# Nanobody recognition of an archaeal metallopeptidase domain

The target is a metallopeptidase domain-containing protein from a Candidatus Woesearchaeota archaeon.

Target sequence: MEKRIIALARKAFHLFPHKIDEPKFKVLERDEFEDLLLKSPIIKHHKEDIDFSPALSCFKGDNVEVCFCPEIIRHFNEKDDFIIALALHELYHIWNRIMVNSEEEAIMSENLVHYELGKDFPEYAKLLY

Starting nanobody, numbered sequentially along the chain: QVQLQESGGGLVQPGGSLRLSCAASGLTIRNYTMGWFRQAPGKEREFVAMILPLVGFTDYADSVKGRFTISRDNGKNTVYLQMDSLKPEDTAVYYCAAARARGFGLRSEARYDSWGQGTQVTVSS

Predicted structure:
């Protein structure tokens, strides 16, 4: 499962139409992944959204990581195209780099990614949303 | 207290048009994902359309794309579903729904926190 997710995330990186440095792709168990999610301004106040958040981009100093949670992915969709779409979504977050300090900024960031992904990859966007 | 009230349903011939309305109170629709779902007799409720908060990007089920248009009027706090080129297969109870949650799975009814009571649309000769 971990090797497959990482291979598909790297495939998504090669499809990505914008210049960014390749992030480190990681797979985390649910408890560790939830600890990262709970730092989000949205998730902290809406814990019911944890089951709908299968990936997360993390900025650790100069390092950018994209983390996946296999348990949450199984909740949505385990198919290759869904995992590719999920990775593409995170790559748009990295490319945009919108600082998120409020719920409104988080909504704006997600809407922008939805727009950009939907423009460049309409069939992948459909799988996510 | 959040309330969503649909209206505009009715009987229409194939090829006809209807416009559904969903008046919202207790929430500001500009800040929510608003969606339309439908349920035909004996079938599960299925996604029809959604409009994202703020900028208002839209998305549709393949079965209605090109025929249905979701829109909103933030001043009236009302969401619309314009249904053109109606087919007998569109016969269903149509529900308006609102989601605070963002991100993934917004085509799933499980993501929507608030629901209207529904309005019947019947497409028949």
């Amino acid at each position: 499962m971990e090797k497959r997710i990482i291979a598909l995330a790297r495939k998504a990186f090669h499809l990505f139409p914008h210049k960014i440095d390749e992030p480190k792709f990681k797979v985390l168990e649910r408890d560790e992944f939830e600890d990262l999610l709970l730092k989000s301004p949205i998730i902290k106040h809406h814990k019911e959204d944890i089951d709908f958040s299968p990936a997360l981009s993390c900025f650790k100093g100069d390092n950018v990581e994209v983390c996946f949670c296999p348990e949450i992915i199984r909740h949505f969709n385990e198919k290759d195209d869904f995992i590719i779409a999920l990775a593409l979504h995170e790559l748009y977050h990295i490319w945009n780099r919108i600082m998120v300090n409020s719920e409104e900024e988080a909504i704006m960031s997600e809407n922008l990614v939805h727009y950009e992904l939907g423009k460049d990859f309409p069939e992948y966007a459909k799988l996510l949303y | 207290q959040v309330q969503l009230q649909e209206s505009g349903g009715g009987l229409v011939q194939p090829g006809g048009s209807l416009r559904l309305s969903c008046a919202a109170s207790g929430l500001t629709i500009r800040n929510y994902t608003m969606g339309w779902f439908r349920q035909a007799p004996g079938k599960e409720r299925e996604f029809v359309a959604m409009i994202l908060p703020l900028v208002g990007f839209t998305d549709y089920a393949d079965s209605v794309k090109g025929r249905f248009t979701i829109s909103r009027d933030n001043g009236k706090n009302t969401v619309y579903l314009q249904m053109d080129s109606l087919k007998p297969e569109d016969t269903a109870v149509y529900y308006c729904a609102a989601a605070r949650a963002r991100g993934f799975g917004l085509r799933s009814e499980a993501r929507y926190d608030s629901w209207g009571q529904g309005t019947q649309v019947t497409v028949s000769s």

All structures and outcomes here are model predictions, and none has been checked by experiment.

## Trial 1

L52I in CDR2 and A101G in CDR3 made the nanobody less likely to bind, by the model, and the starting design remained the running best. The binder's L52 had rested against target H114, while A101 had no lasting contact. The variant could not be placed reliably. Isoleucine branches closer to the backbone and glycine loosens a loop, so either might have unsettled the fit.

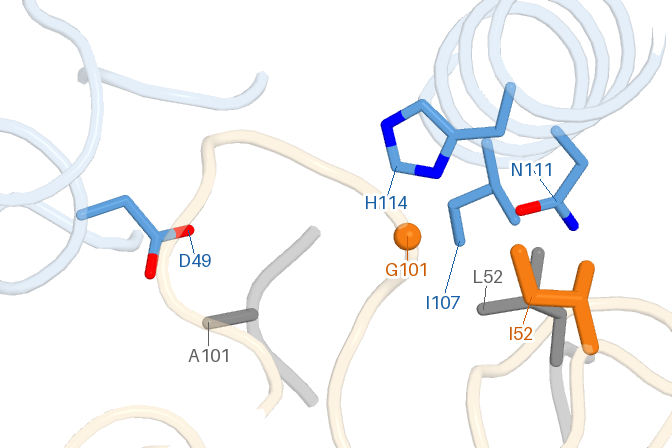
L52I and A101G with target D49, I107, N111 and H114; old side chains are gray, new ones orange and target residues blue. Dashes in these pictures mark polar contacts in a single prediction; some don't hold up in repeat predictions, and the text doesn't count them.

## Trial 2

With L106F and R107P, both in CDR3, the model judged binding less likely, and neither was kept. The binder's R107 had lain against Y129, the target's last residue, which L106 only grazed. No dependable bound structure emerged. Proline restricts the backbone and may have distorted the loop, although its effect was not isolated.

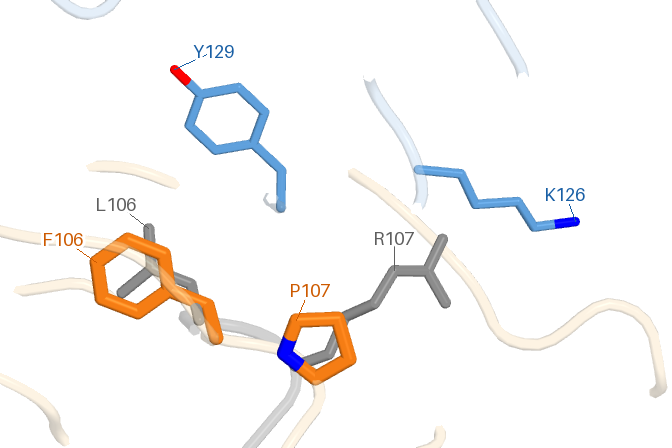
R107P and L106F with target K126 and Y129.

## Trial 3

N31M in CDR1, together with L106F, gave a design more likely to bind, by the model, and it became the running best. N31 had only brushed target I107, whereas methionine lay against target E103 and E104, plausibly using the nonpolar stretches of their side chains. F106 stayed as marginal to target Y129 as leucine had been, and the binder's R102 picked up target I43. Phenylalanine was evidently tolerated at 106, pointing to proline as the earlier problem.

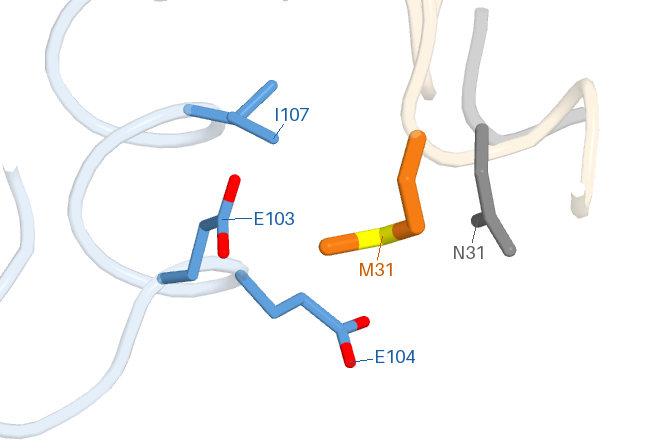
N31M with target E103, E104 and I107.

## Trial 4

The CDR2 replacements L54F and F57L raised the modelled likelihood of binding, and both were carried forward. F54 kept leucine's contacts with target I107 and M108 and also reached E104. At 57, phenylalanine had leaned on target H114, while the smaller leucine met H114, Y115 and Y129.

The binder's V55 and D59 also came against target Y115 and Y129, respectively. P53 traded its backbone hydrogen bond to target N111 for packing, and A101 and R102 lost their contacts with target I107 and I43. The loop appeared to have settled more closely along the target's helix.

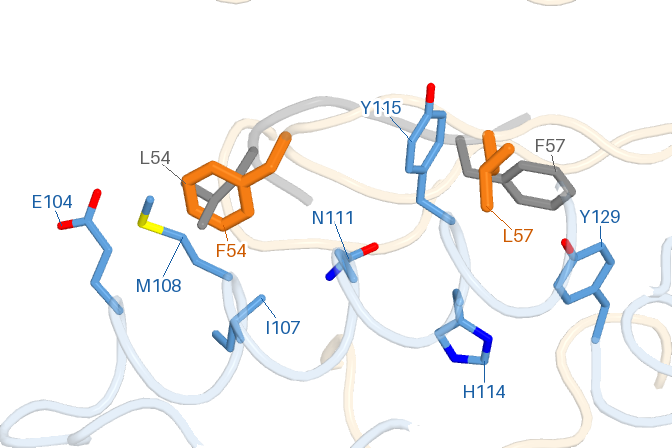
L54F and F57L with target E104, I107, M108, N111, H114, Y115 and Y129.

## Trial 5

L57E in CDR2 and R111W in CDR3 left the design far less likely to bind, by the model, and were discarded. The variant had no trustworthy placement. Glutamate put a charge where leucine had fitted among target H114, Y115 and Y129, and tryptophan put a bulky ring system where arginine had lain against target F52. Either change could have been costly.

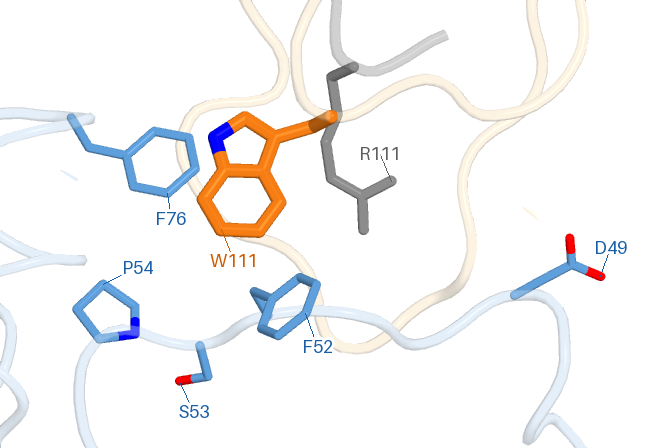
R111W with target D49, F52, S53, P54 and F76.

## Trial 6

After M31H in CDR1 and G103A and R111Y in CDR3, predicted binding became far less likely, so the running best stood. M31 had covered target E103, E104 and I107, and R111 had rested on target F52. The binder's G103 had skimmed target F52, S53, E110 and H114, perhaps leaving little room for a methyl group. With no reliable structure, the three effects could not be separated.

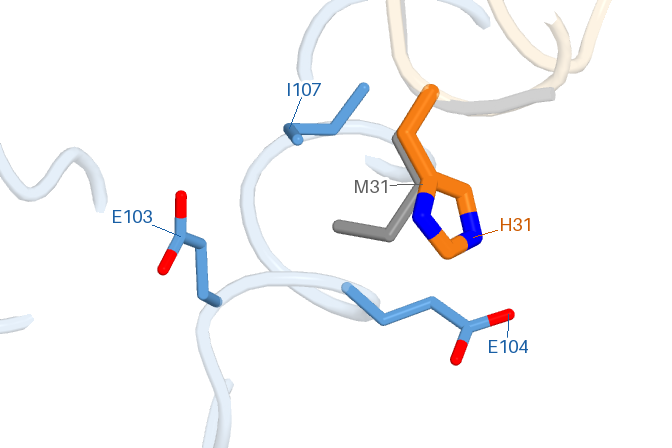
M31H, with the variant laid onto the earlier design's pose, beside target E103, E104 and I107.

## Trial 7

R30S in CDR1, P53V in CDR2 and D113S in CDR3 produced a new running best, more likely to bind according to the model. S30 gave up arginine's salt bridge to target E104, V53 touched target N111 more lightly than proline had, and position 113 made no lasting contact in either form.

The gains lay nearby: the binder's F54 moved off target I107 and onto N111, and V55 met N111 and L112. The binder also lost a salt bridge from R100 to target D49 and a backbone hydrogen bond from F106 to target Y129. Removing proline may have let CDR2 reseat, but no single replacement could be credited.

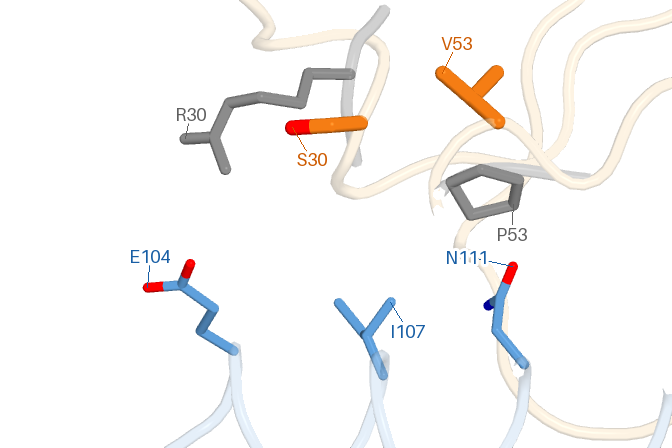
P53V and R30S with target E104, I107 and N111.

## Trial 8

The model rated a variant carrying V53H in CDR2 and R102Y and R111W in CDR3 far less likely to bind, and it was dropped. V53 had grazed target N111, R102 had lain on target I43, and R111 had combined a salt bridge to target D49 with packing on F52. No convincing complex was found. Removing both arginines may have weakened the attraction to an acidic surface, and the new rings may have been hard to accommodate.

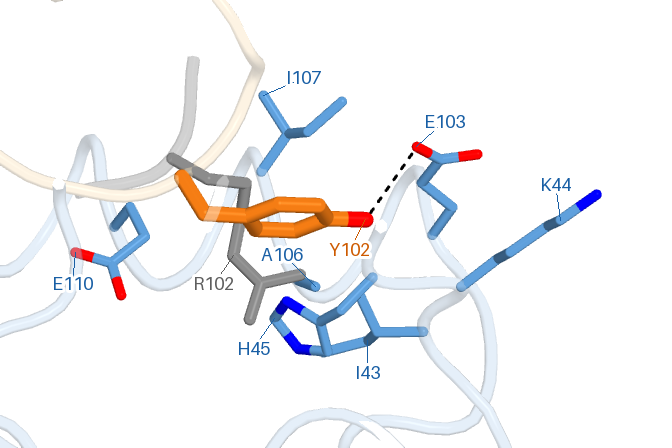
R102Y with target I43, K44, H45, E103, A106, I107 and E110.

## Trial 9

L57F alone, restoring the original CDR2 residue, made binding far less likely in the model, and leucine stayed. L57 had touched both target H114 and Y129, but phenylalanine kept only Y129. The binder's L52, V55 and D59 lost their contacts with target N111, L112 and Y129, respectively, while R100 gained a salt bridge to target E48. The larger ring seemed to keep the surrounding loop from seating closely.

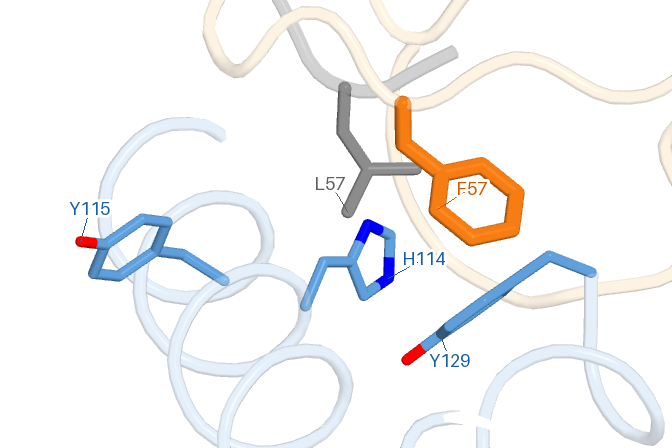
L57F with target H114, Y115 and Y129.

## Trial 10

Reversing the CDR1 replacement with M31N lowered the predicted likelihood of binding, so methionine was retained. Asparagine still touched target I107 but no longer reached E104. The binder's R100 exchanged its salt bridge to target E103 for bridges to E48 and D49, without making up the loss. This isolated a benefit from methionine, probably owed to its longer, less polar side chain.

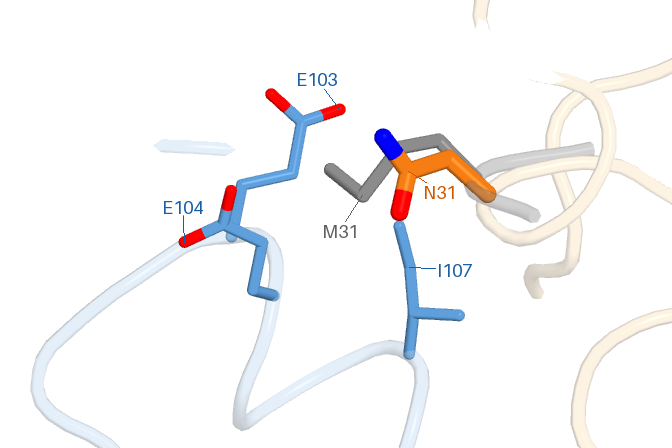
M31N with target E103, E104 and I107.

## Trial 11

Combined, M31N and L57F were far less likely to bind than the running best, by the model, and were rejected. N31 again lost target E104. F57 left target H114 and lay against A125, K126 and Y129, while the binder's L52 shifted from target N111 to Y129. V55 and D59 lost target L112 and Y129, and R100 again bridged to target E48 and D49. The new contacts apparently could not substitute for close packing along the helix.

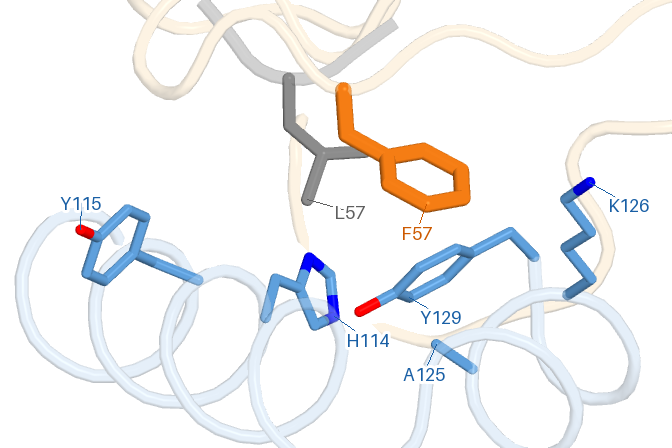
L57F with target H114, Y115, A125, K126 and Y129.

## Trial 12

R107S in CDR3 left the design about as likely to bind, by the model, and was not adopted. Arginine had packed against target Y129, whereas serine formed a hydrogen bond to that residue's backbone. The binder's D59 also gained a salt bridge to target K126. The position thus seemed to need neither a long side chain nor a positive charge.

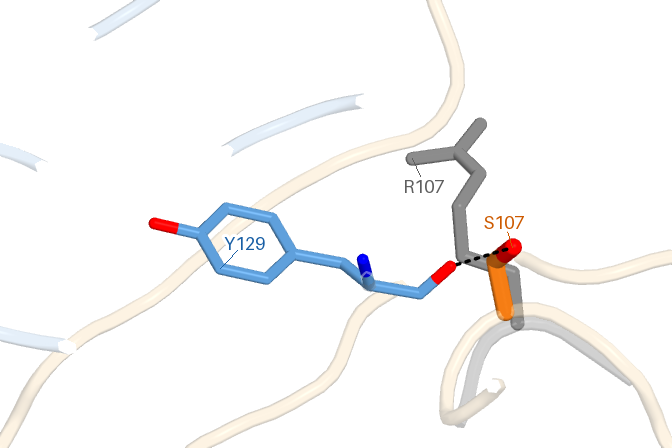
R107S with target Y129.

## Trial 13

With F104L in CDR3, the modelled likelihood of binding was essentially unchanged, and the running best kept phenylalanine. Leucine preserved the backbone hydrogen bond to target F52 and the packing against P54, H89 and L128. It lost target L86 and H114 but reached F76. This largely nonpolar pocket appeared to accept a sizeable hydrophobic group with or without a ring.

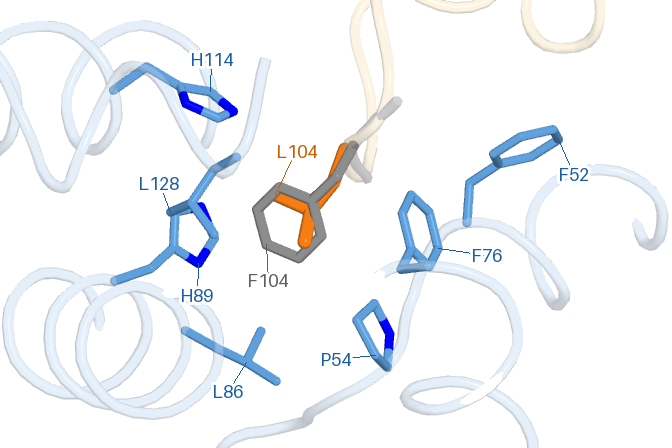
F104L with target F52, P54, F76, L86, H89, H114 and L128.

## Trial 14

A99L, near the beginning of CDR3, made the nanobody more likely to bind, by the model, and was carried forward. Neither alanine nor leucine made lasting contact with the target. Farther along the loop, however, the binder's F106 now packed against target H114 and Y129. The benefit was probably indirect, with leucine supporting a loop shape that presented F106 better.

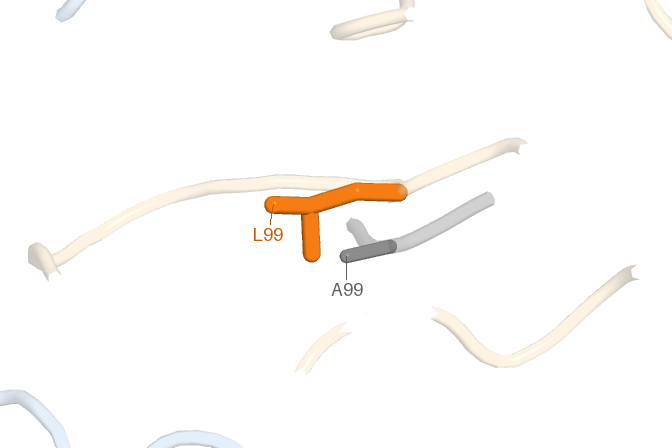
A99L, with no target residue close enough to be drawn.

## Trial 15

F54I in CDR2, with R102E and R111L in CDR3, sharply reduced the predicted likelihood of binding, and none was kept. The model could not settle on a bound structure. F54 had spanned target M108, N111 and L112, which isoleucine might cover less well. R102 had hovered near target D49, E103 and E110, where glutamate would risk repulsion. Leucine at 111 could not replace arginine's salt bridge to target D49.

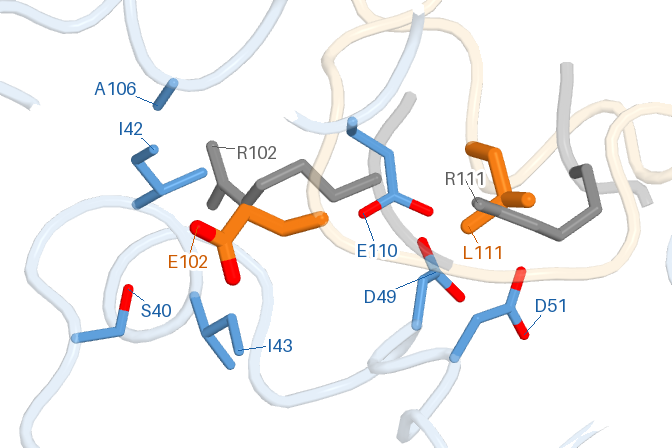
R102E and R111L with target S40, I42, I43, D49, D51, A106 and E110.

## Trial 16

On its own, R111Y in CDR3 made the design far less likely to bind, by the model, and arginine stayed. No credible placement remained. Arginine had paired its charge with target D49 while lying against target F52, and tyrosine could at best imitate the packing. Losing this dual role may also have contributed to the declines in the variants with tryptophan or leucine here.

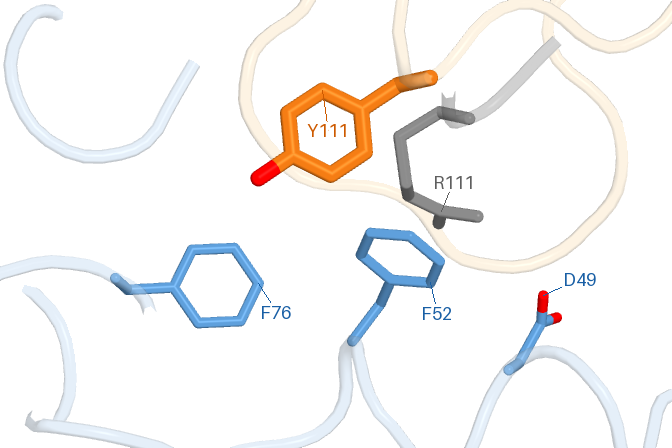
R111Y with target D49, F52 and F76.

## Trial 17

L52H in CDR2 and A101Y in CDR3 gave a variant the model found far less likely to bind, leaving the running best unchanged. Histidine kept target N111 but exchanged H114 for Y129, and tyrosine lost even alanine's faint contact with target I107. The binder's V55 slid from target N111 and L112 to H114, M31 lost target E104, and S108 reached target F52. The pattern suggested a displaced interface, though neither replacement was tested alone.

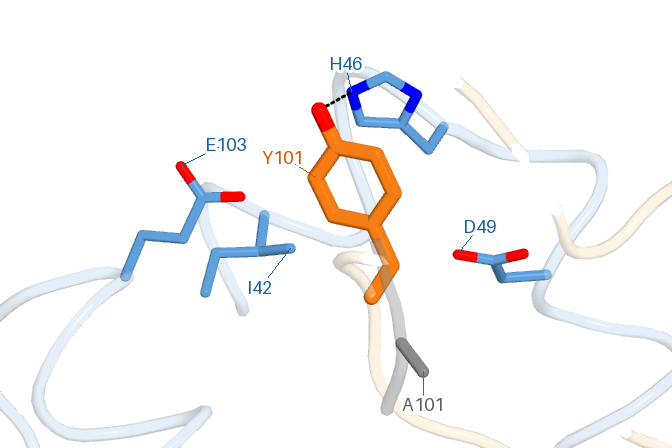
A101Y with target I42, H46, D49 and E103.

## The resulting design and the target's preferences

The best design overall came from trial 14 and carried R30S, N31M, P53V, L54F, F57L, A99L, L106F and D113S. By the model, it was far more likely to bind than the starting nanobody, and its interface was predicted with confidence.

Final sequence: QVQLQESGGGLVQPGGSLRLSCAASGLTISMYTMGWFRQAPGKEREFVAMILVFVGLTDYADSVKGRFTISRDNGKNTVYLQMDSLKPEDTAVYYCAALRARGFGFRSEARYSSWGQGTQVTVSS

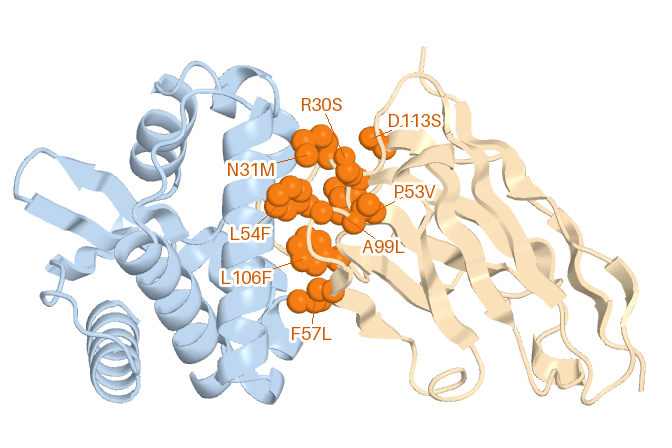
The final complex, with the target pale blue, the binder pale orange and side chains that differ from the start shown as orange spheres.

The predictions favored close hydrophobic packing along the target helix from E104 to Y115. The binder's M31 reached target E104, while L52, F54 and V55 together covered M108, N111, L112, H114 and Y115. At binder position 57, leucine fitted between target H114 and Y129 far better than phenylalanine.

In CDR3, the model favored a hydrophobic residue at 104, either phenylalanine or leucine, in the pocket around target P54, H89 and L128. Backbone hydrogen bonds from binder residues 103, 104 and 105 reached target H114, F52 and L128, respectively. L99 seemed to help F106 pack from a distance, and 107 accepted arginine or serine. Arginine was strongly preferred at binder position 111, beside target D49 and F52, while R100 paired with target E103.

The clearest predicted liabilities were losing the binder's R111, putting phenylalanine at 57 and returning 31 to asparagine. Proline at 107, acidic residues at 57 or 102, and replacements of L52 also appeared in disfavored designs, though only alongside other changes. New salt bridges elsewhere did not compensate for poorer packing along the helix.